# Side-chain substitutions in a nanobody modelled against CutA

The target is the divalent-cation tolerance protein CutA from Acanthopleuribacteraceae: MSRHQEFRWIYITCSDKAEARHIARTLLEERLVACANIFDAITSMYWWEGEIQEDQEAVVIAKSRADRFTDVKDRVRDLHSYSVPCVIALPIQEGNPDYLSWLVKETGAARD

The starting binder is a 112-residue nanobody: EVQLVESGGGLVQAGGSLRLSCVASGIILEENRMAWYRQPPGNERDWVATIKEDKTNYADSVKGRFTVSRDNAKNTLYLQMNSLEPEDTATYYCWDGDTRIWGQGTLVTVSS

Co-folded model of the target and the binder:
Amino acid sequence: MSRHQEFRWIYITCSDKAEARHIARTLLEERLVACANIFDAITSMYWWEGEIQEDQEAVVIAKSRADRFTDVKDRVRDLHSYSVPCVIALPIQEGNPDYLSWLVKETGAARD
Amino acid sequence: EVQLVESGGGLVQAGGSLRLSCVASGIILEENRMAWYRQPPGNERDWVATIKEDKTNYADSVKGRFTVSRDNAKNTLYLQMNSLEPEDTATYYCWDGDTRIWGQGTLVTVSS
């Protein structure tokens, strides 16, 4: 893999499947991510105002170029029902080169 | 103390319209990210719409039929529901994304 192109595995929690679908579709349509996997329901546990909460949420896992993350984060913040949504990323250290080339292609400028 | 009180639910025939209201106290609605959710009978709660400042987002299932708005002078959030379908039958909840406080819900029943 070329060291000049870095990639991100992006983890986004959503209130439910309807929100997850809306966010994922918007990110794809705007070419901010190349793909999105949606998990319909997870159990989320977290601290809130001194107590542990338990909710069902949905998850979007998206993959994109590293240089798209700030735009992904900002767009998710605009779209999300939460004021403080979980939008975080991990570096993709290695992967199938053909897949990573496709990822670059799908997140580039619309058309040259 | 933050309170959200929904009203305006009721029985309506398919094709009809309803406007739901959510009166807030303990917060300034204009400053917060507000949302509507709904819970169909026997099903999980689904995101419907979000409003923050002048930006609105809608679930695919209601886009074009529902409009979220607010009256800042009355500290009130609205959901205008047009072209109602039996599938819109649910308890509708107002939600403040900043404090994560729910209203008590208002039941909407759409009959065929």
């Amino acid at each position: 893999m070329s060291r000049h192109q870095e990639f991100r595995w992006i983890y986004i929690t959503c209130s439910d499947k309807a929100e997850a679908r809306h966010i994922a579709r918007t990110l794809l349509e705007e070419r901010l991510v190349a793909c999105a996997n949606i998990f319909d329901a997870i159990t989320s546990m977290y601290w809130w105002e001194g107590e542990i909460q338990e909710d069902q949420e949905a998850v979007v896992i998206a993959k994109s170029r590293a240089d798209r993350f700030t735009d992904v984060k900002d767009r998710v913040r605009d779209l999300h029902s939460y004021s403080v949504p979980c939008v975080i990323a991990l570096p993709i250290q290695e992967g199938n080169p053909d897949y990573l080339s496709w990822l670059v292609k799908e997140t580039g400028a619309a058309r040259d | 103390e933050v309170q959200l009180v929904e009203s305006g639910g009721g029985l309506v025939q398919a094709g009809g319209s309803l406007r739901l209201s959510c009166v807030a106290s303990g917060i300034i609605l204009e400053e917060n990210r507000m949302a509507w959710y709904r819970q169909p009978p026997g099903n999980e709660r689904d995101w419907v719409a979000t409003i923050k400042e002048d930006k609105t987002n809608y679930a695919d299932s209601v886009k074009g039929r529902f409009t979220v708005s607010r009256d800042n002078a009355k500290n009130t959030l609205y959901l205008q529901m047009n072209s109602l379908e039996p599938e819109d039958t649910a308890t509708y909840y107002c939600w403040d994304g900043d404090t994560r406080i729910w209203g008590q819900g208002t039941l909407v029943t759409v009959s065929s």

Residues are numbered sequentially along each chain, without an antibody numbering scheme. All structures and binding outcomes here are computational estimates, and none has been measured.

The site on CutA includes two helical stretches, around A18–H22 and R77–L79, the loop residues S15, D16 and H80–S83, and W48 on a strand. The nanobody meets it with all three CDR loops and part of its framework, where Y37 hydrogen-bonds to target S15 and S81, and W47 rests against target E19 and H22. Each round is compared with the baseline, the best design so far.

## CDR2 and CDR3 across the site

Round 1 combines A59L and R100H, for a large predicted loss. In the baseline, A59 in CDR2 grazes target A18, and R100 in CDR3 lies against target W48. The variant cannot be placed confidently on the target, so its contacts are unknown, and this round alone cannot divide the blame.

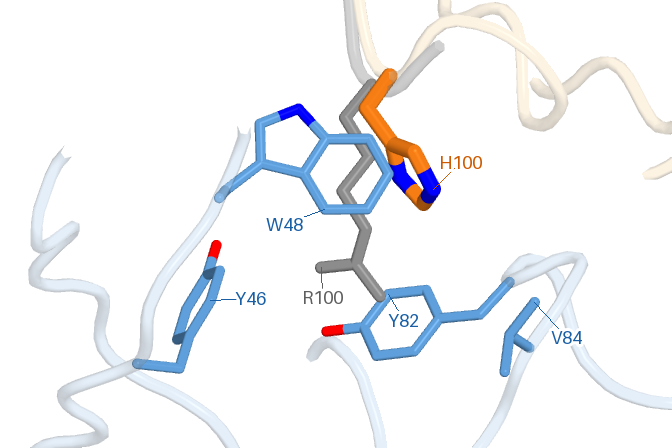
Binder R100H overlaid on the baseline pose near target Y46, W48 and Y82, with the old side chain gray, the new one orange and target residues blue. Only one of the repeated predictions is pictured each time, with dashes for its possible hydrogen bonds; the text follows the consensus of the predictions, so the two can differ.

In round 2, T50N with T99S is predicted to weaken binding. T50 in CDR2 packs against target S81, while T99 in CDR3 hydrogen-bonds to target W48 through its backbone. No reliable pose emerges. Both substitutions remove a branched side chain with a methyl group, which may cost packing or local rigidity.

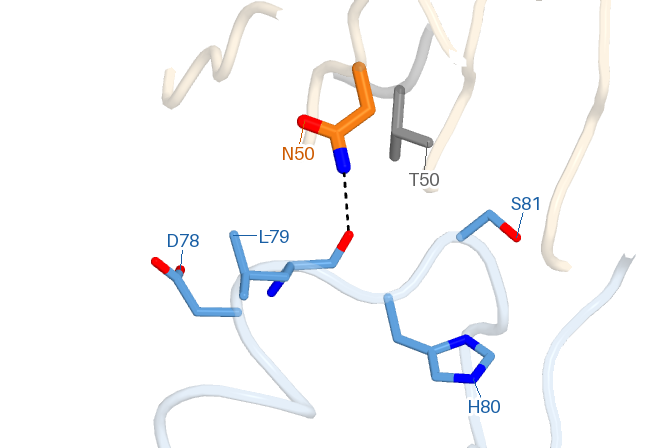
Binder T50N beside target D78, L79, H80 and S81.

Round 3 tries N57L alone, and computed binding drops sharply. N57 in CDR2 hydrogen-bonds to the backbone of target D78 and sits against L79. Leucine is similar in size but has no polar group, so the missing bond is a plausible cause, although the variant's placement is too uncertain to show it.

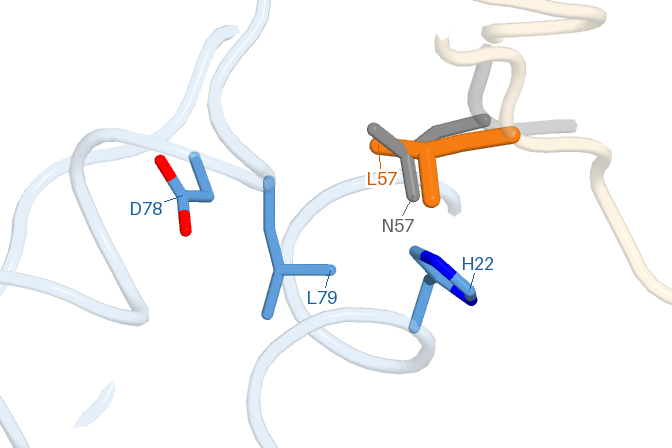
Binder N57L with target H22, D78 and L79.

The round 4 pair, W95I and G97S, is strongly disfavored by the calculation. In CDR3, W95 covers target S81 and Y82, and G97 just reaches S81 and S83. Isoleucine offers less surface, and serine adds a side chain where there was none. With no dependable model of the complex, either could be responsible.

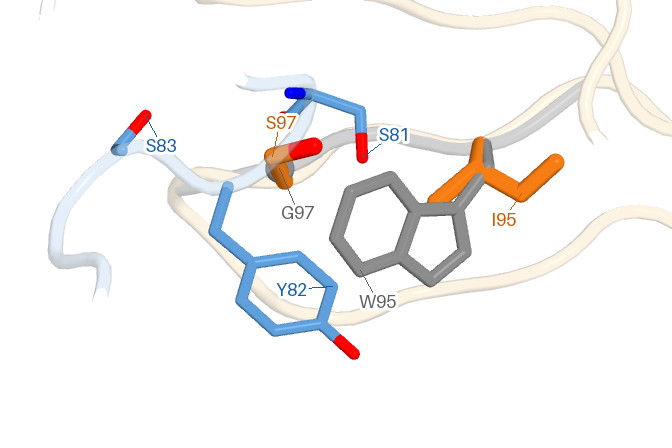
Binder W95I and G97S overlaid on the baseline pose at target S81, Y82 and S83.

Round 5 takes R100H by itself, and it is predicted to be strongly deleterious. Histidine is shorter than arginine and usually uncharged, so in this baseline it may not reproduce the contact with target W48. The binding mode is unresolved, but this substitution would be enough to account for round 1.

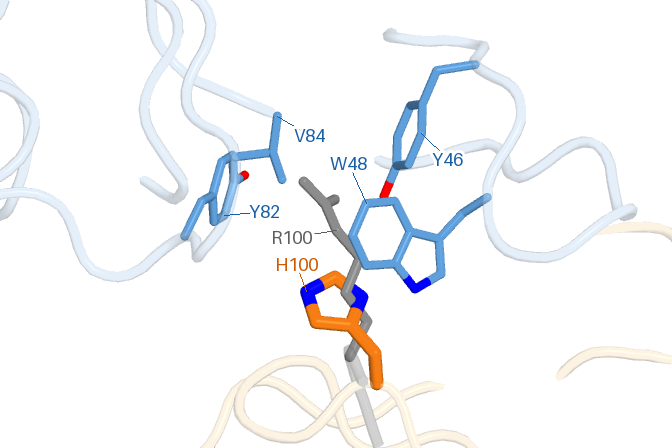
Binder R100H near target Y46, W48, Y82 and V84.

## The target's H80–S83 loop and its flanks

With R33K and G97F in round 6, computed binding goes far down. R33 in CDR1 hydrogen-bonds to the backbone of target R77, H80 and Y82 and packs on S81 and Y82. Lysine keeps the charge but lacks the broad guanidinium group that can bridge several carbonyls, and phenylalanine at 97 may crowd the target loop. No convincing pose is available to test either idea.

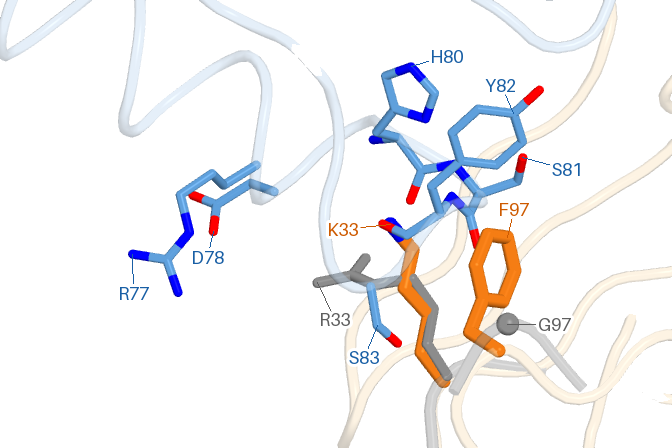
Binder R33K and G97F overlaid on the baseline pose along target R77, D78 and H80–S83.

Round 7 isolates A59L and gives a predicted loss. Leucine could in principle extend alanine's faint contact with target A18, but the variant finds no trustworthy placement, and so small a contact does not explain the result.

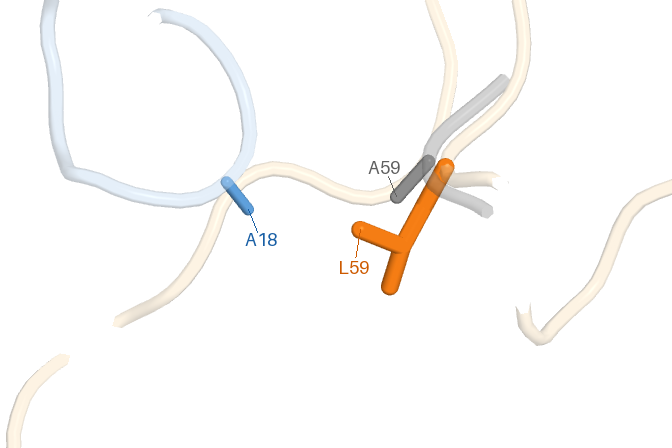
Binder A59L next to target A18.

N57P, in round 8, is predicted to weaken binding greatly and leaves the pose uncertain. Proline restricts the CDR2 backbone and, like leucine, cannot donate a hydrogen bond to target D78. Together the two variants suggest that position 57 needs a polar group.

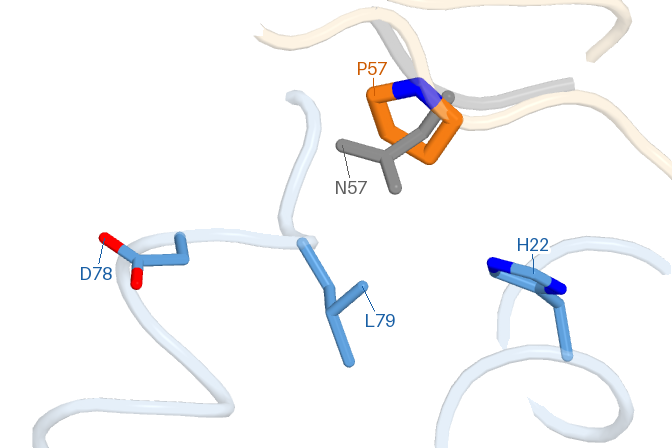
Binder N57P with target H22, D78 and L79.

Round 9 pairs G97R with D98Y, and the calculation strongly disfavors them. Baseline D98 in CDR3 hydrogen-bonds to target S83, which G97 also approaches. Two bulky side chains may overfill this space or bend the loop, though the complex is too poorly defined to tell.

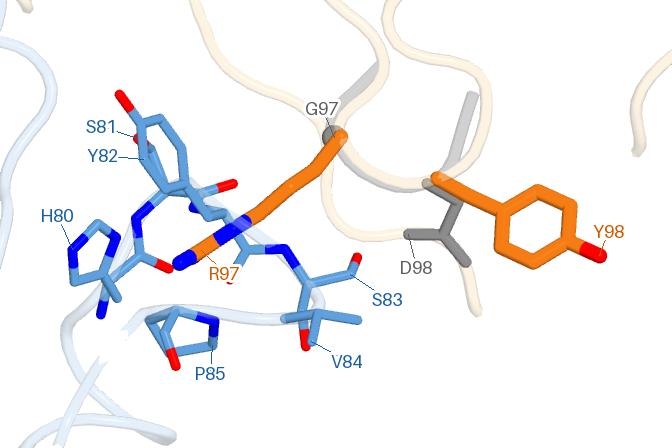
Binder G97R and D98Y overlaid on the baseline pose along target H80–P85.

A59Y and R100I bring a large predicted loss in round 10. Tyrosine puts a ring where alanine barely reaches target A18, and isoleucine replaces a long cation with a short, branched hydrocarbon beside target W48. No firm pose results, and the two effects cannot be separated. The starting design remains the baseline.

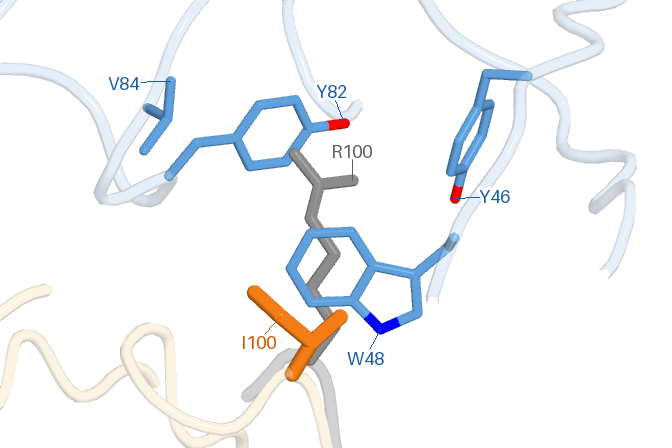
Binder R100I overlaid on the baseline pose near target Y46, W48, Y82 and V84.

## Target D78, S81 and W48

Round 11 introduces N57H and W95K, which together are predicted to strengthen binding. H57 keeps the hydrogen bond to the backbone of target D78, adds another to that residue, and packs against both D78 and L79. A ring that can donate hydrogen bonds fits the polar requirement inferred from leucine and proline. K95 gives up tryptophan's packing on target S81 and Y82 and has no lasting contact of its own.

Elsewhere, binder R33 gains a bond to the backbone of target D78, and binder G97 forms a backbone-to-backbone bond with target S83, while binder Y37 loses its bond to target S15. Neither substitution can be credited alone, and both enter the baseline.

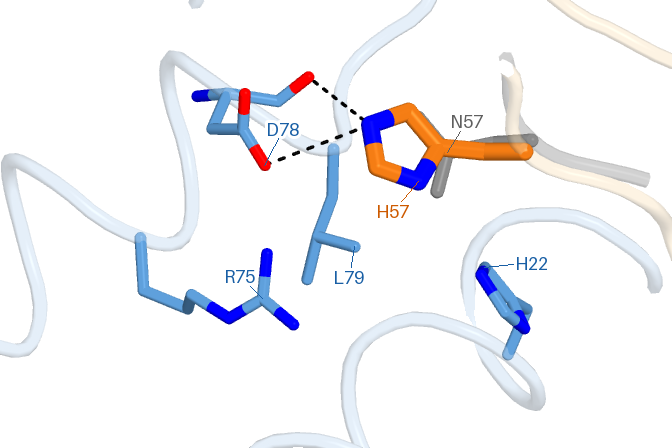
Binder N57H among target H22, R75, D78 and L79.

In round 12, L29V with the reversion K95W is predicted to be highly deleterious. Neither L29 in CDR1 nor K95 steadily touches the target, and the variant has no clear binding mode. Tryptophan may no longer suit the adjusted interface, or valine may support CDR1 less well; the contacts do not decide it.

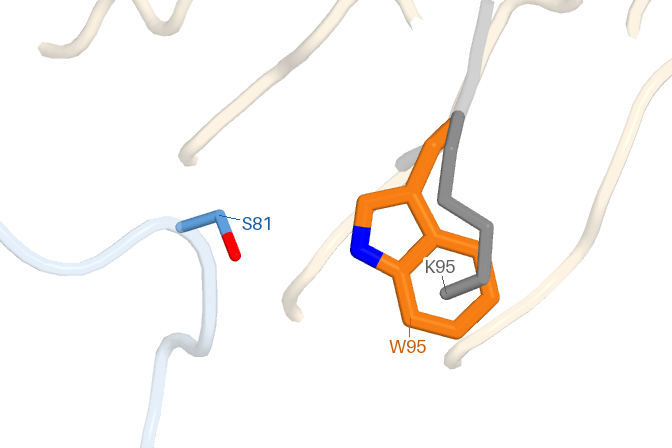
Binder K95W near target S81.

Round 13 combines K52F with R100H, and computed binding goes up. Position 52 in CDR2 makes no steady target contact as either residue. R100, in this baseline, hydrogen-bonds to target Y46 and Q53, packs on those two and W48, and forms a salt bridge with target D55. H100 instead packs against target W48 and Y82, and binder D98 loses its bond to target S83.

Trading so many polar contacts for aromatic packing does not obviously explain a gain. Since R100H alone was disfavored in round 5, the difference may come from F52 or from the round 11 substitutions. Both F52 and H100 are carried forward.

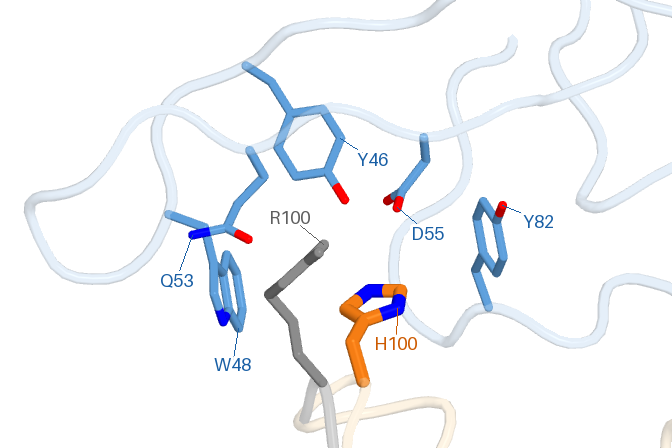
Binder R100H with target Y46, W48, Q53, D55 and Y82.

## CDR1 and CDR3 around target S83

Round 14 tests R33Y and G97E, giving a large predicted loss. R33 now bonds to the backbone of target R77, D78 and H80, a network that tyrosine's single hydroxyl is unlikely to match. G97 bonds to target S83 through its backbone, and a glutamate side chain could obstruct that close approach. Both are inferences, since the variant cannot be positioned reliably.

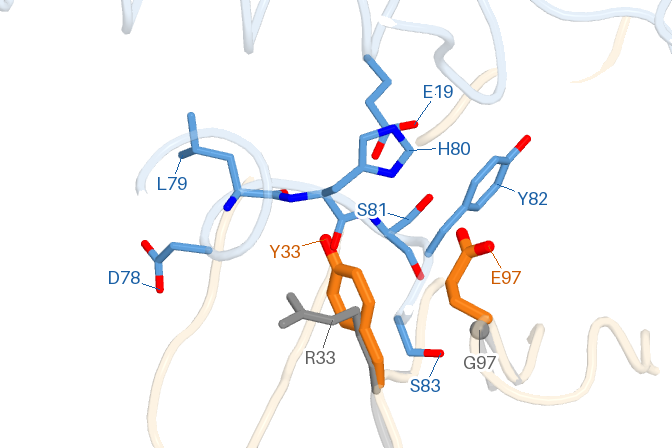
Binder R33Y and G97E overlaid on the baseline pose near target E19 and D78–S83.

R33S with D98A, in round 15, is also heavily disfavored by the calculation, and no secure pose is found. Serine is probably too short to reach the target carbonyls that arginine holds. D98 by now only brushes target W48 and S83, so R33S is the likelier cause, though it is not isolated.

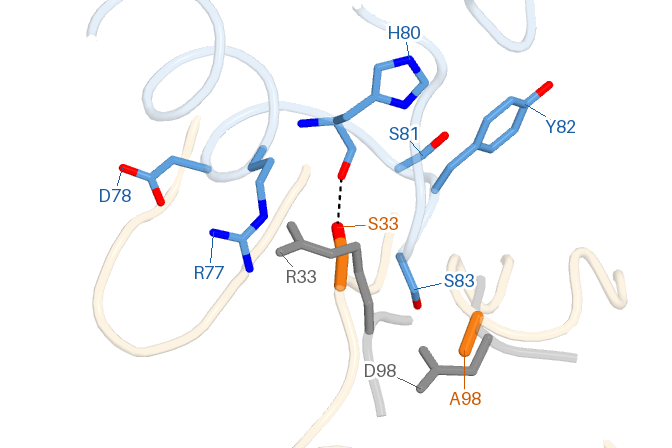
Binder R33S and D98A with target R77, D78 and H80–S83.

For G97Y and D98T in round 16, computed binding falls steeply and the placement is ambiguous. Tyrosine adds a large ring where the binder backbone meets target S83, and threonine removes the neighboring charge. Every replacement of G97 has accompanied a predicted loss, consistent with a need for glycine's small size or flexibility, but each came with a second substitution.

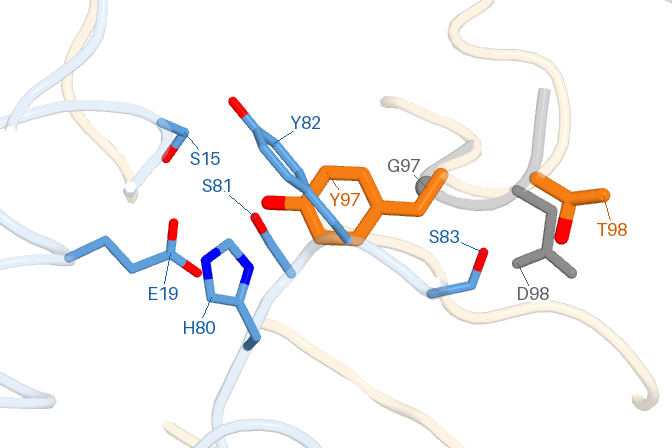
Binder G97Y and D98T overlaid on the baseline pose near target S15, E19 and H80–S83.

Round 17 makes D98P and T99S, which are predicted to weaken binding substantially. Both original residues lightly touch target W48, and D98 also skims S83, which is too little to explain the result. The pose is undetermined, but proline could distort CDR3 right beside the G97 backbone bonds.

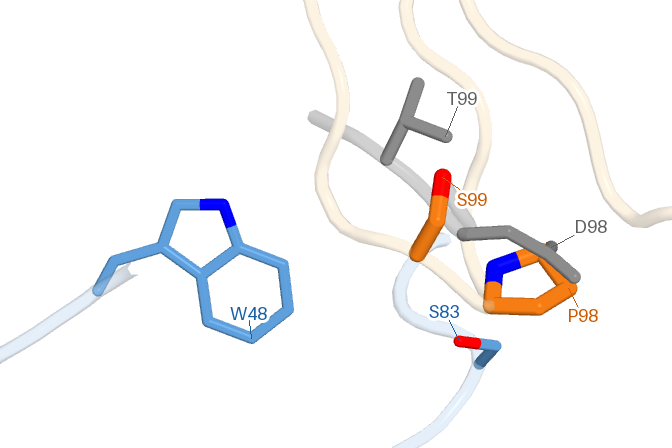
Binder D98P and T99S beside target W48 and S83.

## CDR2 and the target helices

Round 18 returns to A59L, and it is predicted to be beneficial. A59 has no persistent target contact in this baseline, whereas L59 just reaches target A18. Binder D46 also comes to pack on A18, while binder Y58 loses a backbone hydrogen bond to target H22. Slightly better coverage of this helix may help, and the contrast with round 7 suggests that the effect depends on the intervening substitutions. L59 joins the baseline.

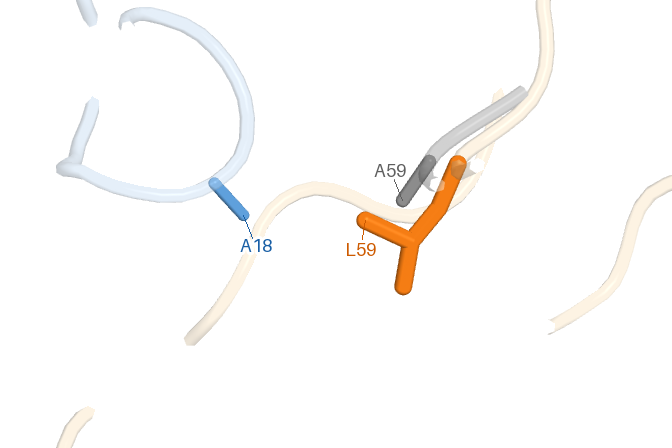
Binder A59L facing target A18.

In round 19, K55S produces a large predicted loss. K55 in CDR2 forms a salt bridge with target D78, and serine has neither the charge nor the reach to replace it. The variant yields no credible pose, but as a single substitution it points to that ion pair as important.

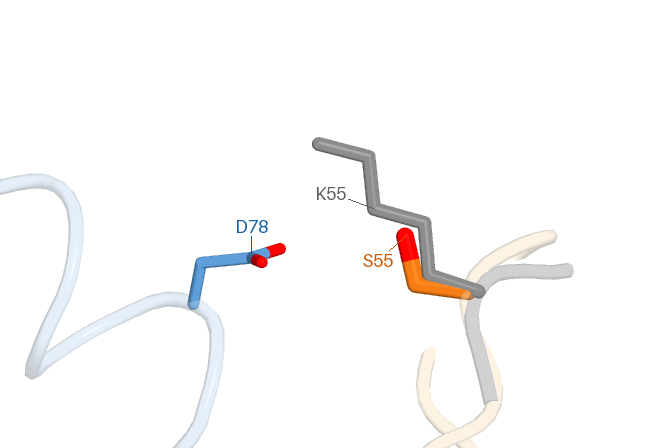
Binder K55S overlaid on the baseline pose at target D78.

## The whole interface

The best design is the round 18 baseline, carrying K52F, N57H, A59L, W95K and R100H. It is predicted to bind far better than the starting nanobody, and its modelled interface is moderately confident.

Its sequence is: EVQLVESGGGLVQAGGSLRLSCVASGIILEENRMAWYRQPPGNERDWVATIFEDKTHYLDSVKGRFTVSRDNAKNTLYLQMNSLEPEDTATYYCKDGDTHIWGQGTLVTVSS

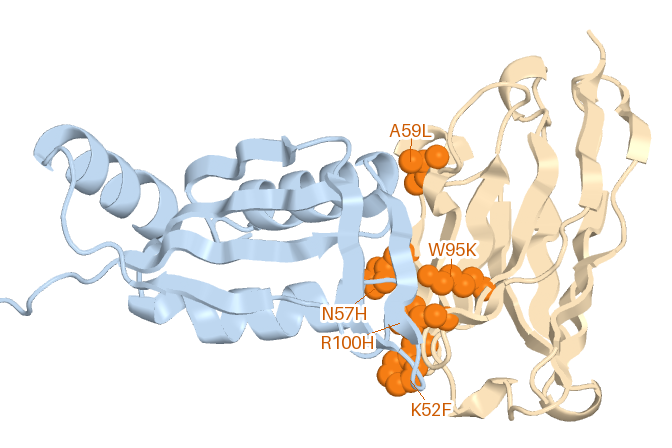
The final complex, with the target pale blue, the binder pale orange and the side chains that differ from the start as orange spheres.

The predictions favor a binder that grips target R77–S83 with well-placed polar groups. Target D78 is central: it takes a salt bridge from binder K55 and hydrogen bonds from H57 and R33. That calls for a long cation at 55, a hydrogen-bond donor at 57 and, on less direct evidence, arginine at 33 to span the target backbone. Glycine at 97 appears to let CDR3 pair with target S83.

Around this core, binder Y37 bonds to target S15 and S81, T50 packs on target S81, and W47 covers target E19 and H22. Binder H100 against target W48 and Y82, and L59 near target A18, are favored only alongside other substitutions. F52 and K95 belong to favored pairs but have no steady contacts or separately established benefit.

The calculations argue against leucine or proline at 57 and serine at 55, and, from paired substitutions only, against replacing R33 or G97 or putting proline at 98. At the edges of the site, a substitution disfavored in one baseline can be worth retesting in another.